Target, a cadherin from Nitritalea halalkaliphila (possibly a single domain of it): MSNASFTAGASLQLVGSISVDDPSDNVHVLSLVEGVLDNRLFALQGQQLFWNSAEPFPGQDRFEVRIQVLDRDGNTLTEDFTITRNRIALADMEIFNTFTPNGDGVNDTWGVRDLRFYEEVVVQVFDNSGRRLFLSRDPNSFWDGTWDGRTLPVGTYYYVIRVGETGETRKGFITLLKQ

Starting design, a 64-residue minibinder: DILYLLEEYKDDNSASEIFEDDDGRTYAFLLIRRSEGSDEYVAFEFEILPDGEVEVLGVHHFRE

Folding the sequences together gives this model.
Amino acid sequence: MSNASFTAGASLQLVGSISVDDPSDNVHVLSLVEGVLDNRLFALQGQQLFWNSAEPFPGQDRFEVRIQVLDRDGNTLTEDFTITRNRIALADMEIFNTFTPNGDGVNDTWGVRDLRFYEEVVVQVFDNSGRRLFLSRDPNSFWDGTWDGRTLPVGTYYYVIRVGETGETRKGFITLLKQ
Amino acid sequence: DILYLLEEYKDDNSASEIFEDDDGRTYAFLLIRRSEGSDEYVAFEFEILPDGEVEVLGVHHFRE
Repeated sequence: MSNASFTAGASLQLVGSISVDDPSDNVHVLSLVEGVLDNRLFALQGQQLFWNSAEPFPGQDRFEVRIQVLDRDGNTLTEDFTITRNRIALADMEIFNTFTPNGDGVNDTWGVRDLRFYEEVVVQVFDNSGRRLFLSRDPNSFWDGTWDGRTLPVGTYYYVIRVGETGETRKGFITLLKQ
Repeated sequence: DILYLLEEYKDDNSASEIFEDDDGRTYAFLLIRRSEGSDEYVAFEFEILPDGEVEVLGVHHFRE
């Protein structure tokens, strides 16, 4: 029995390989038992297990799967595995410090995609006079560089990010540019 | 206070400190250098609220 891990991120990420220890028969069919545990979030390709979900599952780092092994003689065996998801810490998240809200579909918003894996997220943006320009508790809601329906000037703005789940705080600046 | 943060973190592009008063309220300072190596700074004073929001108590602009 082995546990495997993966990094919170893209779907179809390889989690690990499942070894079958049967010296008398090297032909086995592995399957995820339908409808149990977290099996619907994973996929098997031969003996390779993949993460198979686009959902972020905020606050969850452990998943359970049940694998069935079927040999040529019709014998079945099941085993449960704990799969660990590693979430990148707030301090280590990639945060770009520049965006161009000009409507061209490229860098038109500012946000931190990796926050989607956490609970109790608060994102705030301020100007240099201390006015709050943006507040979101939804990690999928990015700032479009406006306040009260108005496009803001080119310049430097300031963010504060809180992850209540971990107690982490990250602060920094954002350069708003025009194209 | 802000001068202490400037001396403590003068080699960084940003610095912060979080502290709790005797009543259990949490405060934070955020000191940000305008650009790498710049002698111009913006300093924010925040209260960190229980719901995770910060309230700005003051903003200071200065050159070292």

The site is formed by target strands bearing Phe126, Leu135, Tyr158 and Val160, the basic Arg162 and Lys171, and loops that contribute Arg132 and Arg137. The binder meets it mainly through strands 3 to 5. All structures and binding outcomes here are computed, and none is measured. Each trial modifies the parent, meaning the best design up to that point.

Trial 1 makes Val54Leu in binder strand 5, and the predicted effect on binding is neutral. Like valine, leucine forms a backbone hydrogen bond to target Gln124 and rests against Phe126 and Val160. Its longer side chain also packs against Gln124, but this and small shifts elsewhere bring no net gain, so the parent stays.

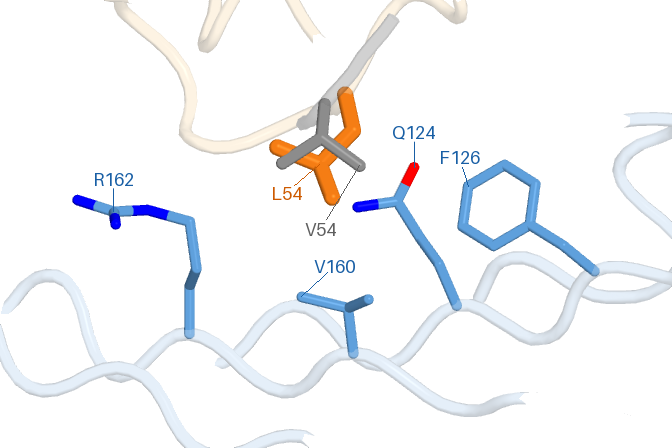
Val54Leu beside target Gln124, Phe126, Val160 and Arg162, with the old side chain in gray, the new one in orange and target residues in blue. Here and below, any dashes link polar atoms that lie close in one sampled model; the discussion ignores those that don't recur across predictions.

In trial 2, the Arg34Gln + Gly52Asp variant binds more favorably than the parent in the model. Gly52, in strand 5, only grazes the target, whereas aspartate lies against target Arg162 and forms a salt bridge with it, despite the like charge of nearby Glu120. In a binder loop, Gln34 makes a backbone hydrogen bond to target Thr156, where the parent's Arg34 has no steady contact. Either substitution could account for the gain, and both are carried forward.

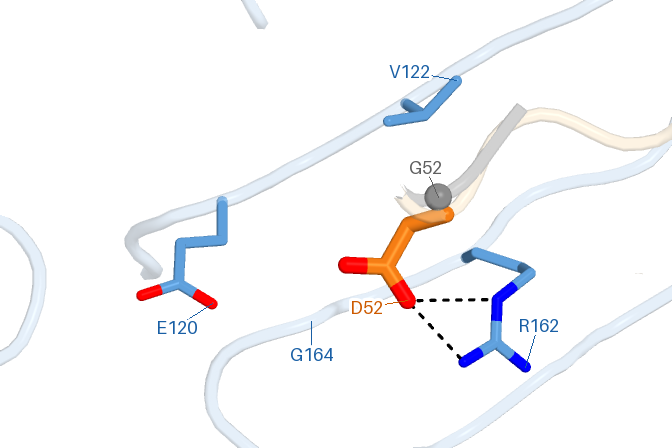
Gly52Asp with target Glu120, Val122, Arg162 and Gly164.

Trial 3, Ala28Tyr: predicted binding deteriorates sharply against the parent. Ala28, in strand 3, touches target Lys171, and with tyrosine the binder has no reliable placement on the target. A broad, rigid ring may not fit this space. The substitution is dropped.

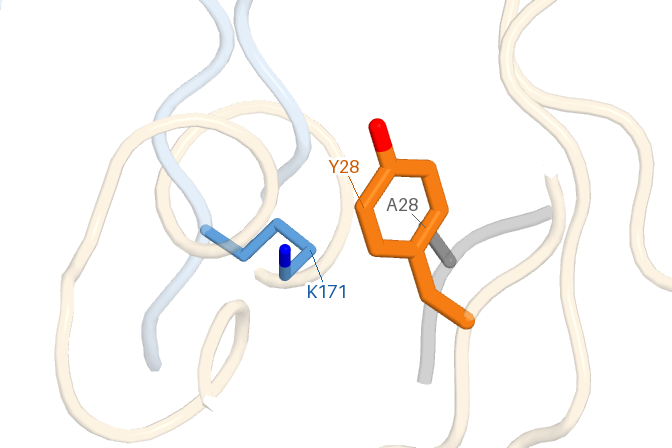
Ala28Tyr near target Lys171, with the variant laid onto the parent's pose.

For trial 4, Gln34Asn + Val56Leu, the computed verdict is strongly unfavorable. In the parent, Gln34 bonds through its backbone to target Thr156, and Val56 in strand 5 sits against target Phe126 and Gly130. The variant yields no trustworthy complex. Leucine could crowd the surface at Gly130, but the two effects cannot be separated, and neither substitution is kept.

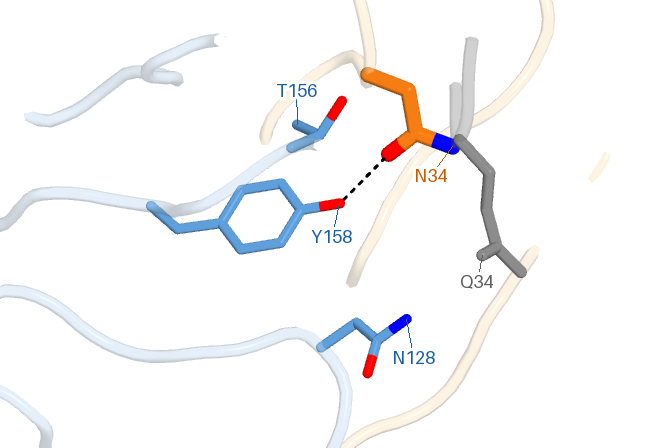
Gln34Asn with target Asn128, Thr156 and Tyr158.

In trial 5, the modelled Phe44Leu variant binds far less favorably than the parent. Phe44, in strand 4, lies against target Asn128 and Tyr158, and with leucine the binding mode becomes uncertain. Leucine is still hydrophobic, so the ring's size or flat face probably matters. Phe44 stays.

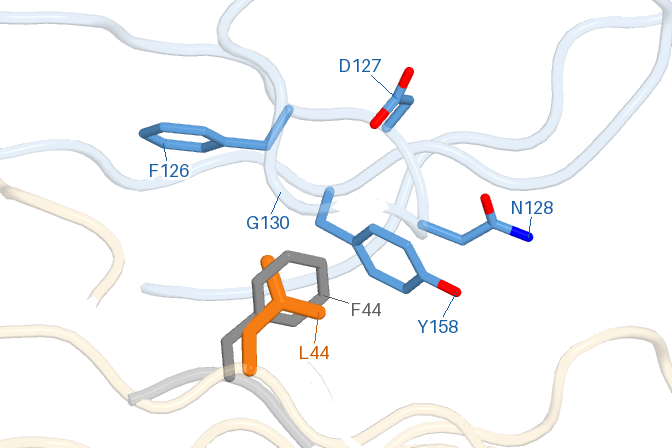
Phe44Leu among target Phe126, Asp127, Asn128, Gly130 and Tyr158.

Trial 6, Glu53Arg: expected binding falls far below the parent's. Glu53, in strand 5, forms salt bridges with target Arg132 and Arg137 and also touches Leu135. Arginine would bring a positive charge to this basic patch, a likely reason that no dependable pose emerges. The parent is unchanged.

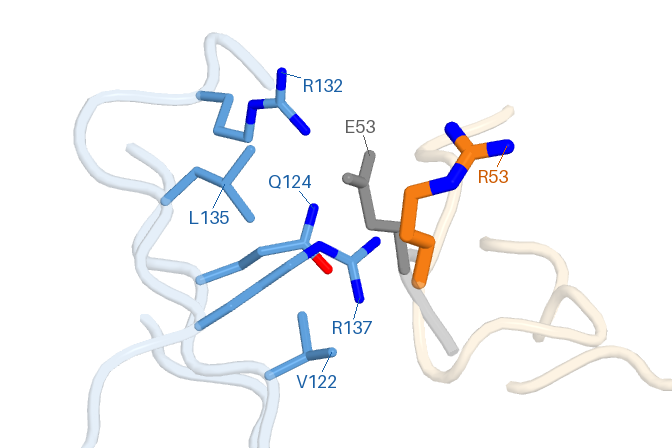
Glu53Arg, laid onto the parent's pose, with target Val122, Gln124, Arg132, Leu135 and Arg137.

For trial 7, Ala28Met, the predicted verdict is strongly favorable. Where alanine touches target Lys171, methionine reaches Val160 and Thr169. Its slender, flexible side chain plausibly fills nonpolar space that alanine leaves empty and tyrosine cannot fit. Other contacts shift too: binder Asn13 meets target Phe173, Ser16 hydrogen-bonds to Lys171 and Ile32 regains Gly172, while Ile18 leaves Thr169 and Leu30 leaves Tyr158. This variant becomes the parent.

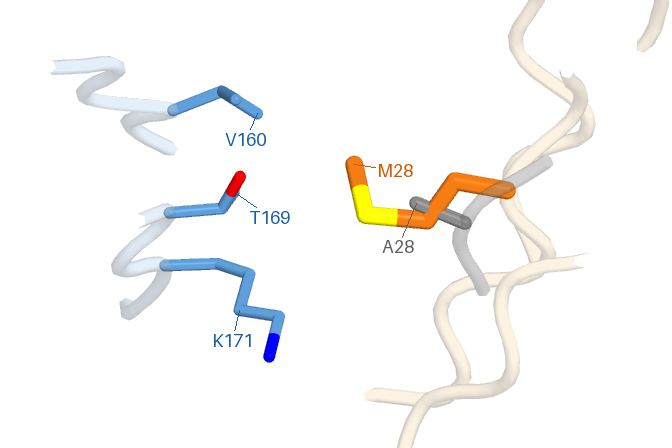
Ala28Met with target Val160, Thr169 and Lys171.

In trial 8, the Phe46Tyr variant is computed to bind much less favorably than the parent. Phe46, in strand 4, packs against target Phe126 and Val160, whereas tyrosine merely brushes Thr169. Binder Val54 also loses Phe126, and Asn13 loses Phe173. The added hydroxyl is probably hard to accommodate in this nonpolar patch, and phenylalanine is retained.

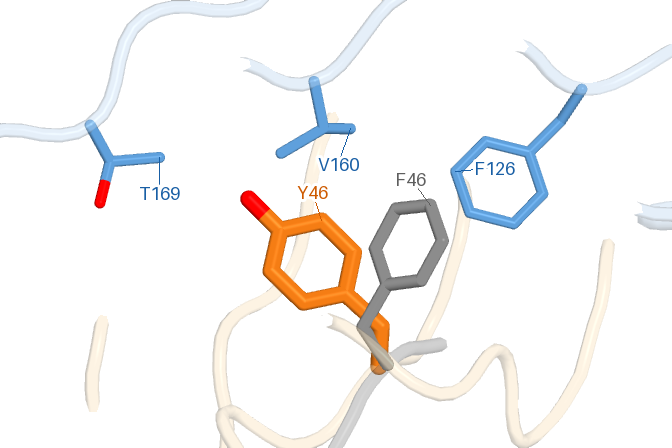
Phe46Tyr with target Phe126, Val160 and Thr169.

Trial 9, Tyr9Asp: predicted binding improves over the parent. Tyr9, in strand 1, has no lasting contact with the target, while aspartate forms a salt bridge with target Lys171. The new charge pair appears to outweigh the loss of a backbone hydrogen bond from binder Asp52 to target Arg162. Asp9 is carried forward.

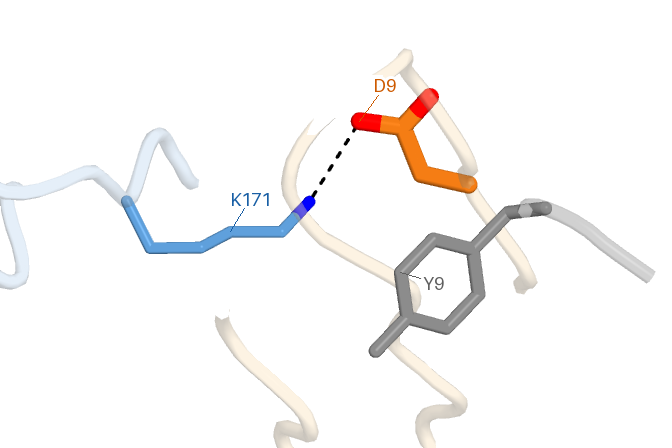
Tyr9Asp beside target Lys171, with the old binder laid onto the new pose.

For trial 10, Phe44Met + Glu53Asp, the modelled verdict is strongly unfavorable. In the current parent, Phe44 contacts target Phe126 and Tyr158, and Glu53 pairs with target Arg132 and Arg137. The variant cannot be placed with confidence. Methionine removes the ring and aspartate shortens the reach of the charge, so either or both may be responsible. Both are discarded.

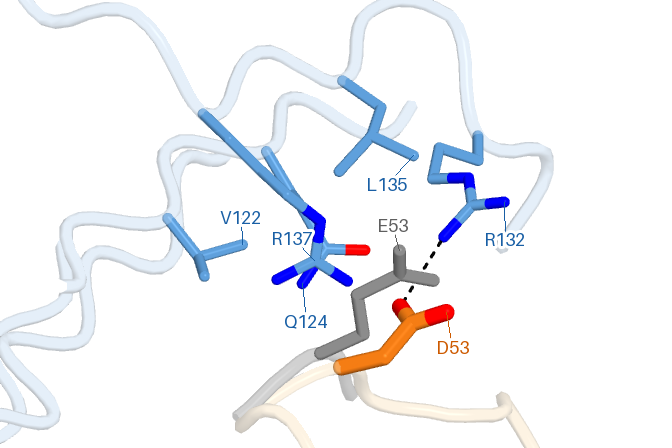
Glu53Asp with target Val122, Gln124, Arg132, Leu135 and Arg137.

In trial 11, the Glu53Lys variant binds less favorably than the parent in the model. Lysine keeps the contact with target Leu135 but loses the salt bridges to Arg132 and Arg137, and its positive charge sits close to Arg132. Binder Asp52 recovers its backbone hydrogen bond to target Arg162, evidently too little to compensate. Together with the arginine result, this suggests that the position needs a negative charge, and Glu53 stays.

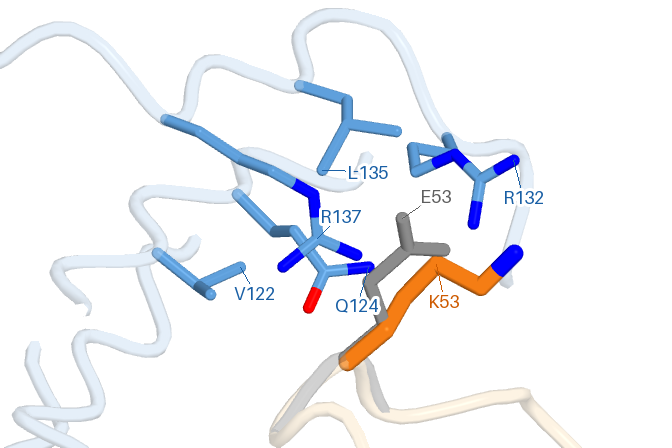
Glu53Lys with target Val122, Gln124, Arg132, Leu135 and Arg137.

Trial 12, Phe44Val: computed binding deteriorates steeply from that of the parent. The ring that packs against target Phe126 and Tyr158 gives way to a short, branched side chain, and no convincing complex results. As with leucine, an aliphatic group seems a poor replacement between these aromatic neighbors. The parent is retained.

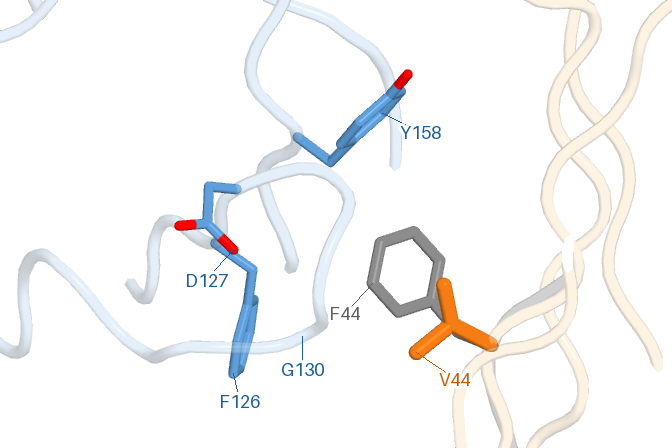
Phe44Val among target Phe126, Asp127, Gly130 and Tyr158.

For trial 13, Ile48Glu, the predicted verdict is unfavorable. Ile48, in strand 4, lies against target Arg162, and glutamate keeps that contact while adding a salt bridge, so the contacts do not explain the decline. One possibility is that binder Asp52 already pairs with this arginine, leaving little to repay the cost of partly burying another acid. Isoleucine is kept.

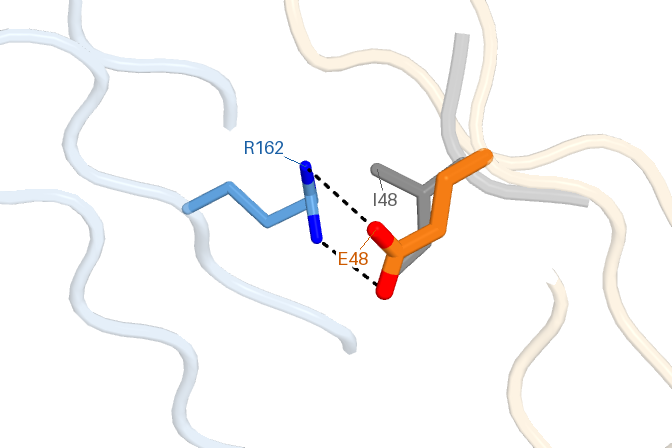
Ile48Glu beside target Arg162.

In trial 14, the modelled Gln34Tyr variant binds about as favorably as the parent. The backbone hydrogen bond to target Thr156 persists, and another forms to Tyr158. Bonds made by the main chain need no particular side chain, which may explain the tolerance at this loop position. Gln34 remains.

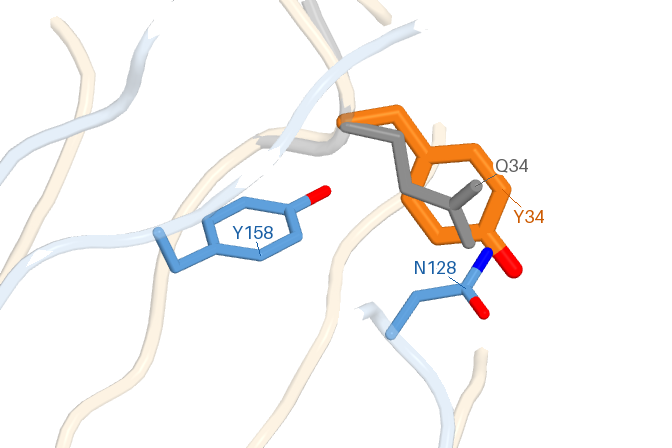
Gln34Tyr with target Asn128 and Tyr158.

Trial 15, Asp9Glu + Val54Leu: expected binding holds roughly steady against the parent. Glu9 preserves the salt bridge to target Lys171. Leu54 keeps valine's contacts, adding packing against target Gln124 and a backbone hydrogen bond to Arg132. Among other shifts, binder Asp52 gains contact with target Val122 and Gln124, while Met28 loses Thr169. The gains and losses appear to balance, and neither substitution is adopted.

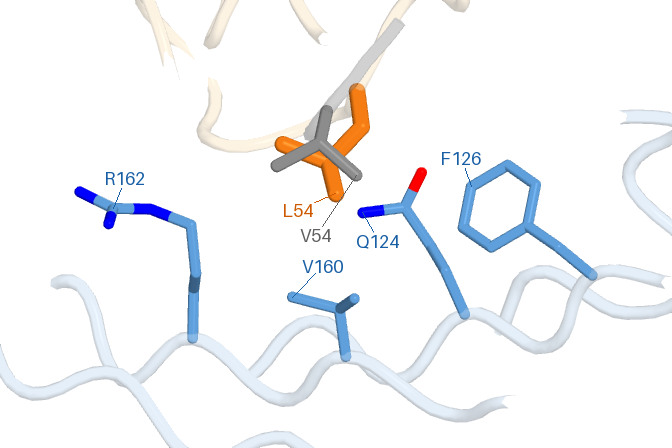
Val54Leu with target Gln124, Phe126, Val160 and Arg162.

The best design overall is the one from trial 9, carrying Tyr9Asp + Ala28Met + Arg34Gln + Gly52Asp. It is predicted to bind far better than the starting design, and its interface is modelled with confidence.

Its sequence is: DILYLLEEDKDDNSASEIFEDDDGRTYMFLLIRQSEGSDEYVAFEFEILPDDEVEVLGVHHFRE

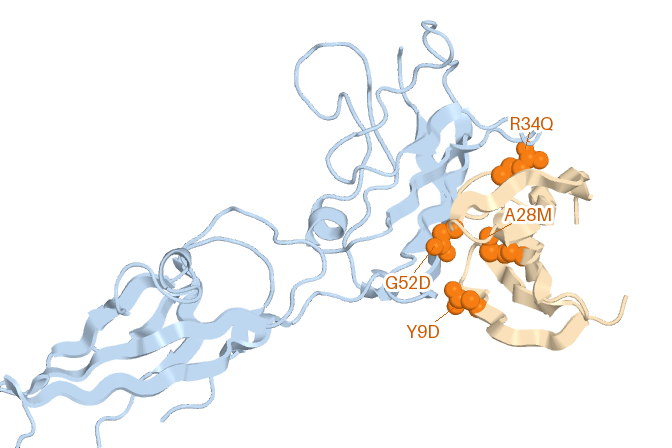
The whole final complex, with the target in pale blue, the binder in pale orange and side chains that differ from the start as orange spheres.

Against this target, the predictions favor a closely fitted nonpolar center with acidic residues around it. The center consists of binder Phe44 against target Phe126 and Tyr158, Phe46 against Phe126 and Val160, and a flexible Met28 reaching Val160 and Thr169. Binder Val54 and Val56 also cover target Phe126, and leucine serves about equally well at 54. For the charges, the predictions favor glutamate at binder position 53, facing target Arg132 and Arg137, and an acid at position 9, facing Lys171. Binder Asp52 pairs with target Arg162, although its benefit is seen only together with Gln34, a position that also accepts tyrosine.

The predictions disfavor aliphatic replacements for binder Phe44, tyrosine at 28 or 46, and a positive charge at 53. They also favor isoleucine over glutamate at 48, so an added salt bridge does not by itself make a better design.